The target is a bacterial chlorophyllase.

Target sequence: MNQSDIAMTDVSINAPISVVSVKPVVLAAPGRGEDLQVRVSAPVTGRELPIIVFSHGFGLSLDSYAPLVDFWTAHGFVVMQPTHLDSRTLNLPADDPRTPRIWRFRVEDMKRILDRLDLLEASVPGLSGRLDRSRIVAAGHSWGGQTASMLLGARVLDPEGGVGEDLWVELNPGEVLTDYYF

Starting binder sequence: SLSREEWERIKALLREVSPLDEETLEGLDEFLDAVYERADDGDDVDIEVEVDEDNGDVFIDIDFRGGSR

All structures and effects on binding described here come from computation, not experiment.

The first design carries D63E, and the likely effect is stronger binding. On the binder's second strand, D63 lies against target K23 and forms a salt bridge with it. Glutamate keeps both interactions, with an extra methylene that may give the charge a more comfortable reach. Along the same strand, binder V58 trades its backbone hydrogen bond with target I17 for one with S18. Binder D57 also loses its bond to I17, and binder L20 comes away from target P16. These mixed changes do not single out a cause. This design becomes the parent, the one on which further edits are made.

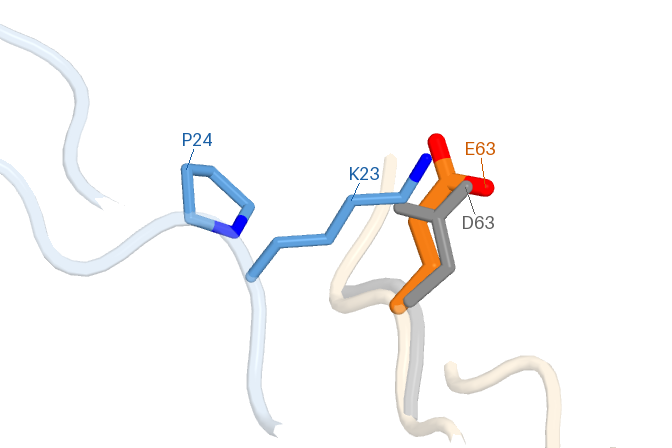
D63E beside target K23 and P24, with the old side chain in gray, the new one in orange and target residues in blue. Only one of the repeated predictions is pictured each time, with dashes for its possible hydrogen bonds; the text goes by what most predictions agree on, which may be fewer bonds.

The binder is next changed by L20A, and what follows is a large predicted impairment of binding. L20 sits in a loop and only brushes target S18, while the alanine grazes V44 and T45 in a shifted pose. The strand regains its bonds to target I17 but loses the one to S18, and on the second helix, binder E23 and L28 leave target T45 and S18, respectively. With so little direct contact, the leucine may matter mainly for holding the loop and helix in position. L20 stays.

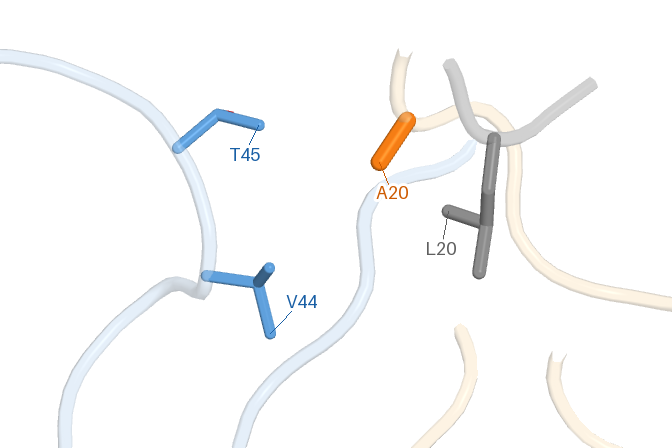
L20A near target V44 and T45, with the old binder laid onto the new pose.

I60Y probably impairs binding severely. Binder I60 lies in the middle of the second strand, where its backbone hydrogen-bonds with target V19 and S21 and its side chain rests on V20. With tyrosine, no reliable bound arrangement emerges, so there are no new contacts to compare. A plausible reading is that the large, rigid ring does not fit where the two strands must lie close together. The edit is dropped.

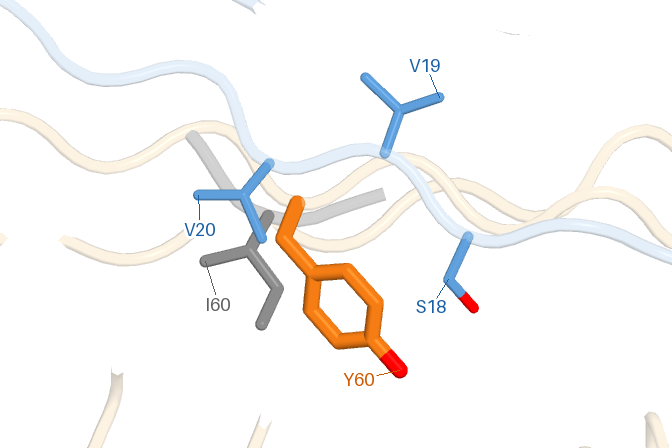
I60Y with target S18, V19 and V20.

With I62A, binding is likely to get stronger. Binder I62 pairs through its backbone with target S21 and K23 and presses its side chain against V22. Alanine keeps the pairing and gives up the V22 contact. Binder D61 gains a hydrogen bond to target S21, while binder L28 and I60 lose touch with target S18 and V20, respectively. Less packing would not ordinarily help, but a smaller side chain may let the paired strands settle together more easily. The parent now carries D63E and I62A.

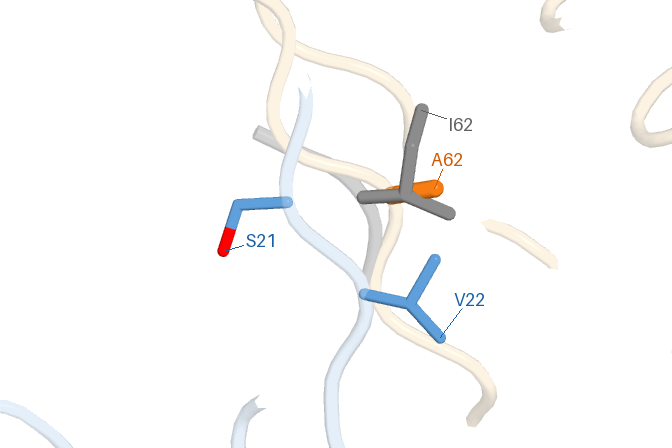
I62A with target S21 and V22.

The next edit is F31I, and predicted binding suffers greatly. From the second helix, binder F31 spreads across a hydrophobic patch made of target V20, V22, V124 and P125. Isoleucine holds on to V20 and P125 and picks up V44, but no longer reaches V22 or V124. Binder I60 returns to target V20, and the bond from binder D61 to target S21 disappears. Hydrophobic character alone seems insufficient here: the broad ring apparently spans a surface that a shorter, branched side chain cannot. F31 is retained.

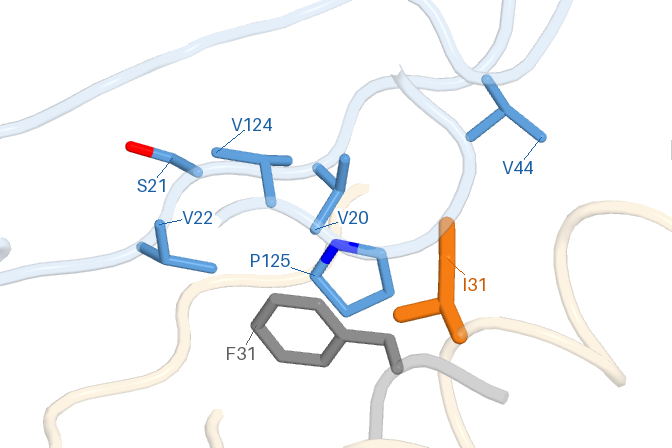
F31I among target V20, S21, V22, V44, V124 and P125.

D61P is expected to weaken binding sharply. In the parent, binder D61 hydrogen-bonds to target S21 and forms a salt bridge with R39. The proline design cannot be placed on the target with any confidence. Proline removes the charge, lacks a backbone NH and restricts the backbone to angles poorly suited to the middle of a sheet. Distortion of the pairing strand is therefore a likely cause, though this edit cannot separate it from loss of the side-chain interactions. The parent is unchanged.

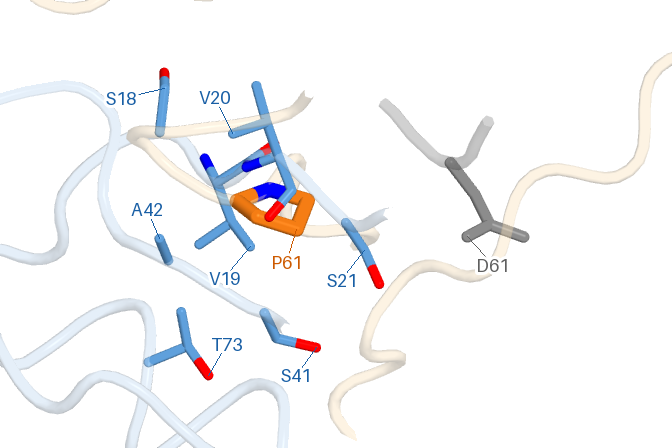
D61P laid onto the parent's pose, with target residues including V19, V20 and S21.

The likely effect of A34Q is that binding gets neither stronger nor weaker. Binder A34, about a helical turn beyond F31, touches target P125, and glutamine does the same without finding a partner for its amide. The position seems to have room for a longer, polar side chain. The hydrogen bond between binder D61 and target S21 vanishes at no evident cost, suggesting that it contributes little. The parent keeps alanine.

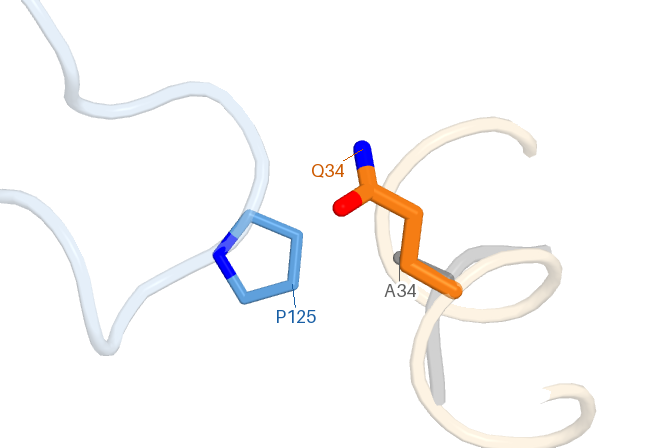
A34Q beside target P125.

The binder is then changed by I60L, with no net effect on predicted binding. In the current parent, I60 contributes only its backbone bonds with target V19 and S21. Leucine preserves these and adds side-chain contact with V20, which brings no clear reward. Unlike the tyrosine tried on an earlier parent, an aliphatic residue of the same size appears to fit comfortably. The edit is not carried forward.

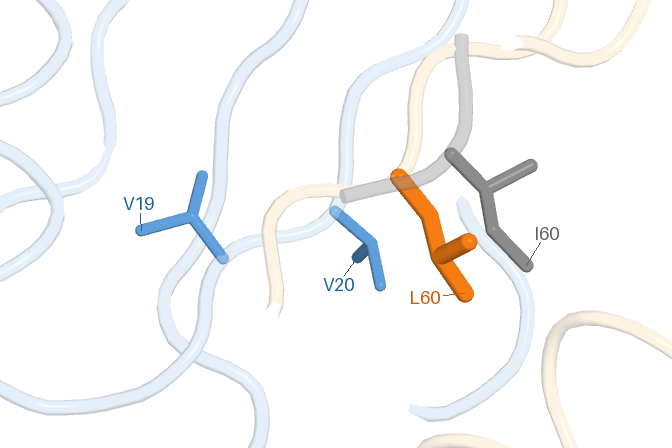
I60L with target V19 and V20.

I60V probably makes no difference to binding. Valine is one carbon smaller than isoleucine and shares the beta branching that suits a strand. It maintains the same backbone bonds to target V19 and S21. Taken together, the edits at binder position 60 suggest that several modest aliphatic side chains can support the pairing, and that touching target V20 from here is optional. I60 remains.

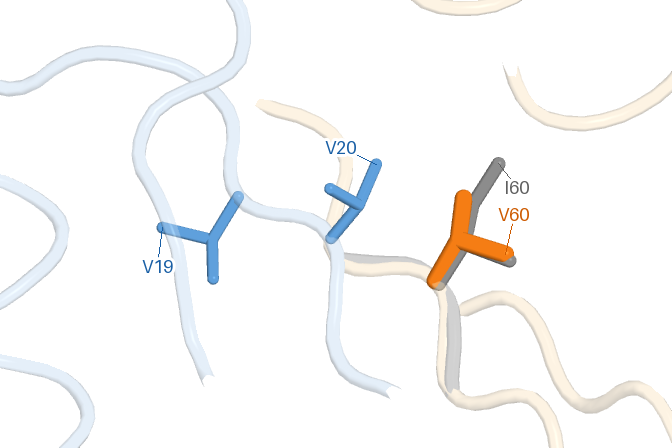
I60V with target V19 and V20.

E30K is likely to leave binding about where it is. Binder E30, on the second helix, only skims target P125 and G126, and lysine skims P125 alone. The bond from binder D61 to target S21 again drops out. Neither residue at position 30 has a charged partner on the target, which may explain why reversing the charge matters so little. The parent stands.

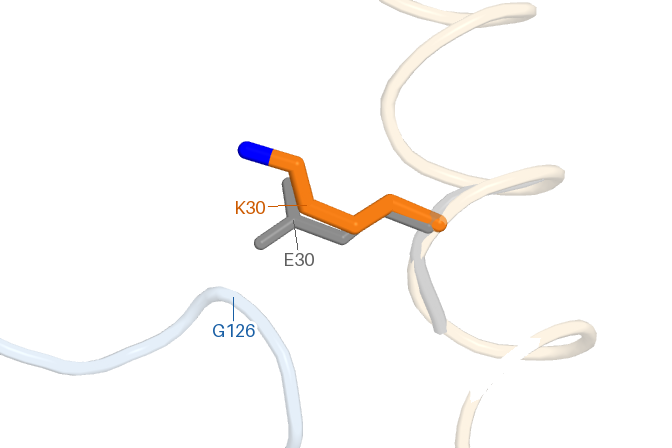
E30K near target G126.

The next design introduces D57T, and what follows is a predicted enhancement of binding. At the start of the second strand, binder D57 contacts only target P16, whereas threonine lies against P16, I17 and S18. Two further contacts appear, binder N55 on target P16 and binder T24 on target V44. Threonine is uncharged, bears a methyl group and favors strand geometry, all of which plausibly suit this largely nonpolar target loop better than a carboxylate. D57T joins D63E and I62A in the parent.

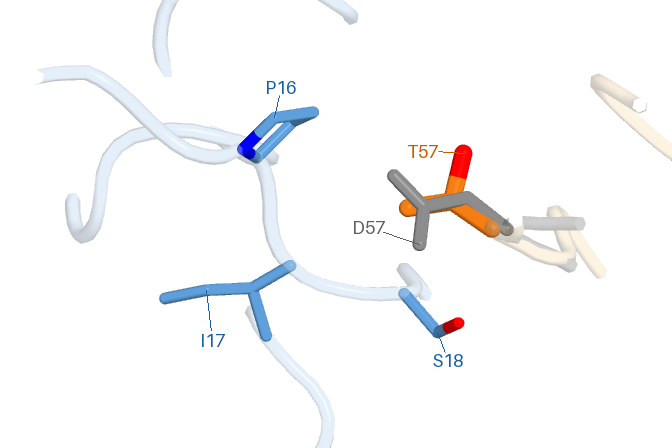
D57T against target P16, I17 and S18.

F64E probably weakens binding a great deal. At the far end of the strand, binder F64 covers target V22 and makes a backbone hydrogen bond with K23. Glutamate retains that bond but loses the V22 contact, and the binder shifts on the target. Although the target lysine is close, no salt bridge forms. The likely difficulty is a charged group placed beside a hydrophobic surface, with nothing to repay the cost of shedding its water. The edit is discarded.

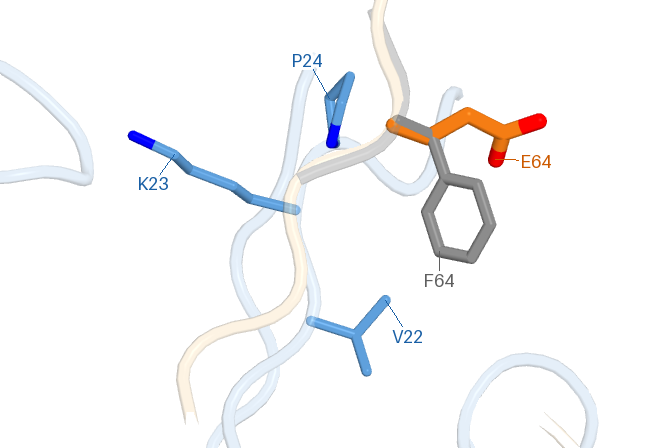
F64E with target V22, K23 and P24.

The expected effect of D41A is no real change in binding. Binder position 41 belongs to the second helix and has no consistent contact with the target as either aspartate or alanine. Alanine generally favors helices, but any such benefit does not show in the predicted interaction. The parent keeps D41.

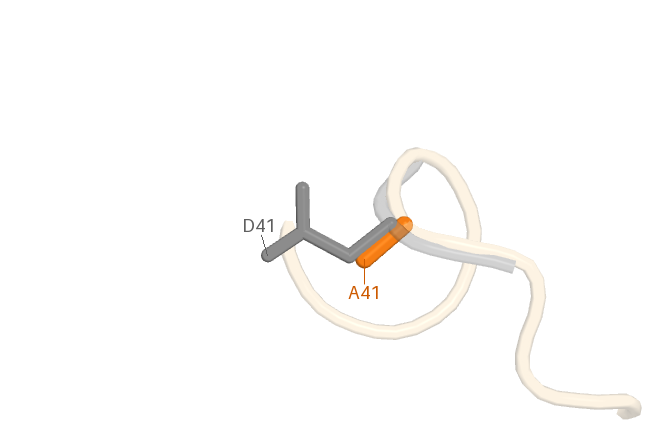
D41A, with no target residue close enough to be drawn.

The binder is changed by F64V, and predicted binding holds roughly steady. Like glutamate, valine keeps the backbone bond with target K23 and loses the contact with V22. Binder R65 now rests on target P24, while binder D61 lets go of target S21. The comparison suggests that losing the ring on V22 cannot by itself explain the glutamate result. Valine is nonpolar and well suited to a strand, which may be enough here, perhaps helped by the new R65 contact. F64 stays in the parent.

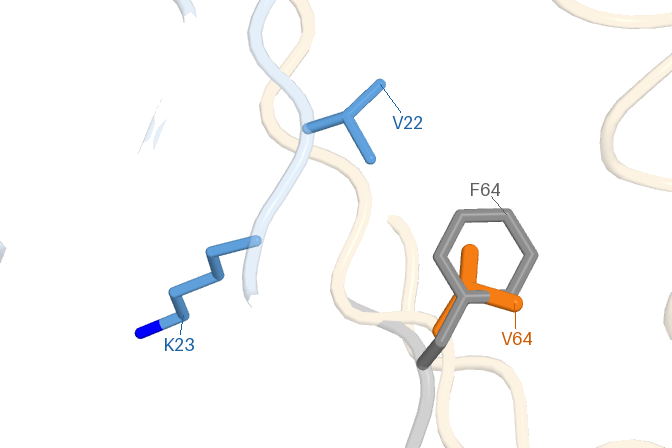
F64V with target V22 and K23.

F59I probably neither helps nor harms binding. Binder F59 lies against target V19 and the helix residue D70, and isoleucine reaches both. Binder T57 loses contact with target I17, and binder E50 comes close to the similarly charged target D70, without an evident net penalty. In contrast to position 31, this site seems as well served by a branched aliphatic side chain as by a ring. The edit is not adopted.

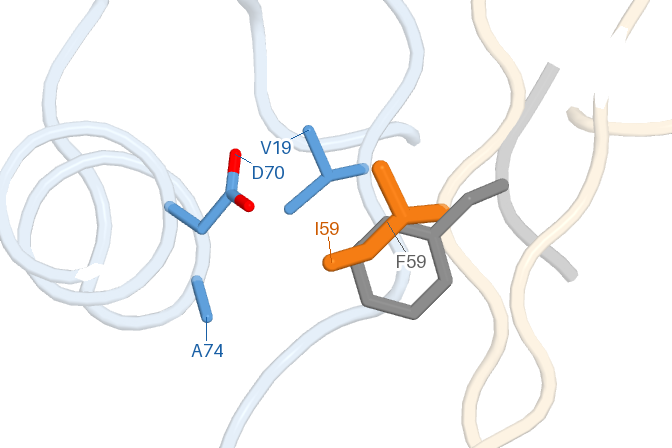
F59I with target V19, D70 and A74.

After G27A, binding is likely to be much the same. Binder G27, in the second helix, has only a glancing contact with target V44. The added methyl group settles against that valine, but binder T24 loses its own contact there. One small contact appears to replace another, which could account for the even result. The parent retains glycine.

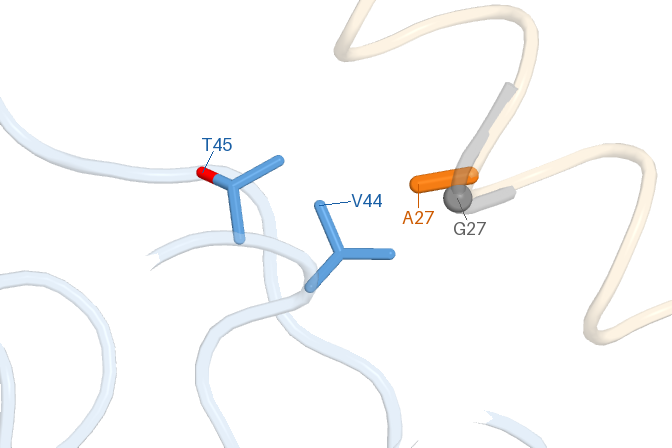
G27A beside target V44 and T45.

The binder is changed by R69V, with no net effect expected on binding. Position 69 is the binder's C-terminal residue, in a loop beyond the pairing strand. Neither arginine nor valine engages the target persistently, so exchanging a positive charge for a small hydrophobic group presumably has little to act on. R69 is kept.

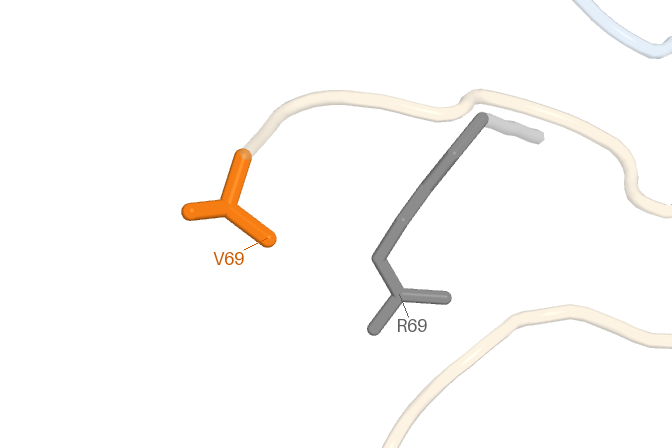
R69V with the old binder laid onto the new pose and no target residue near enough to be drawn.

The best design overall combines D63E, I62A and D57T. It is predicted to bind far better than the starting binder, and its interface is modelled with confidence.

Final binder sequence: SLSREEWERIKALLREVSPLDEETLEGLDEFLDAVYERADDGDDVDIEVEVDEDNGTVFIDAEFRGGSR

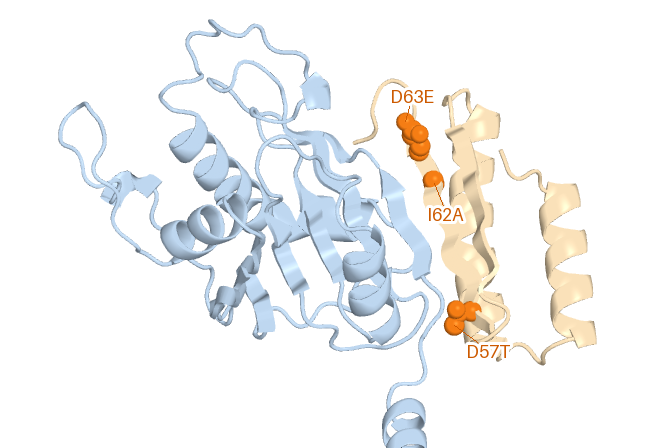
The whole final complex, with the target in pale blue, the binder in pale orange and the side chains that differ from the start as orange spheres.

The predictions favor a binder that pairs a strand with this target and covers the neighboring hydrophobic surface with a helix. Binder positions 58, 60, 62 and 64 supply the backbone bonds to target S18, V19, S21 and K23. Along that strand, the preferred residues are threonine at 57 against target P16 to S18, a modest aliphatic side chain at 60 and alanine at 62. Either phenylalanine or isoleucine serves at 59, and either phenylalanine or valine at 64. Binder D61 pairs its charge with target R39. Glutamate is favored over aspartate at 63, although in the final model it lies against target K23 without a clear salt bridge.

On the helix, the predictions favor the aromatic F31 across target V20, V22, V124 and P125, with the binder's loop residue L20 retained as a probable support. Binder positions 27, 30, 34, 41 and 69 tolerate the substitutions tried but gain nothing from them. The changes to avoid, on this computed evidence, are smaller side chains at 20 or 31, a bulky ring at 60, proline within the pairing strand and a negative charge at 64.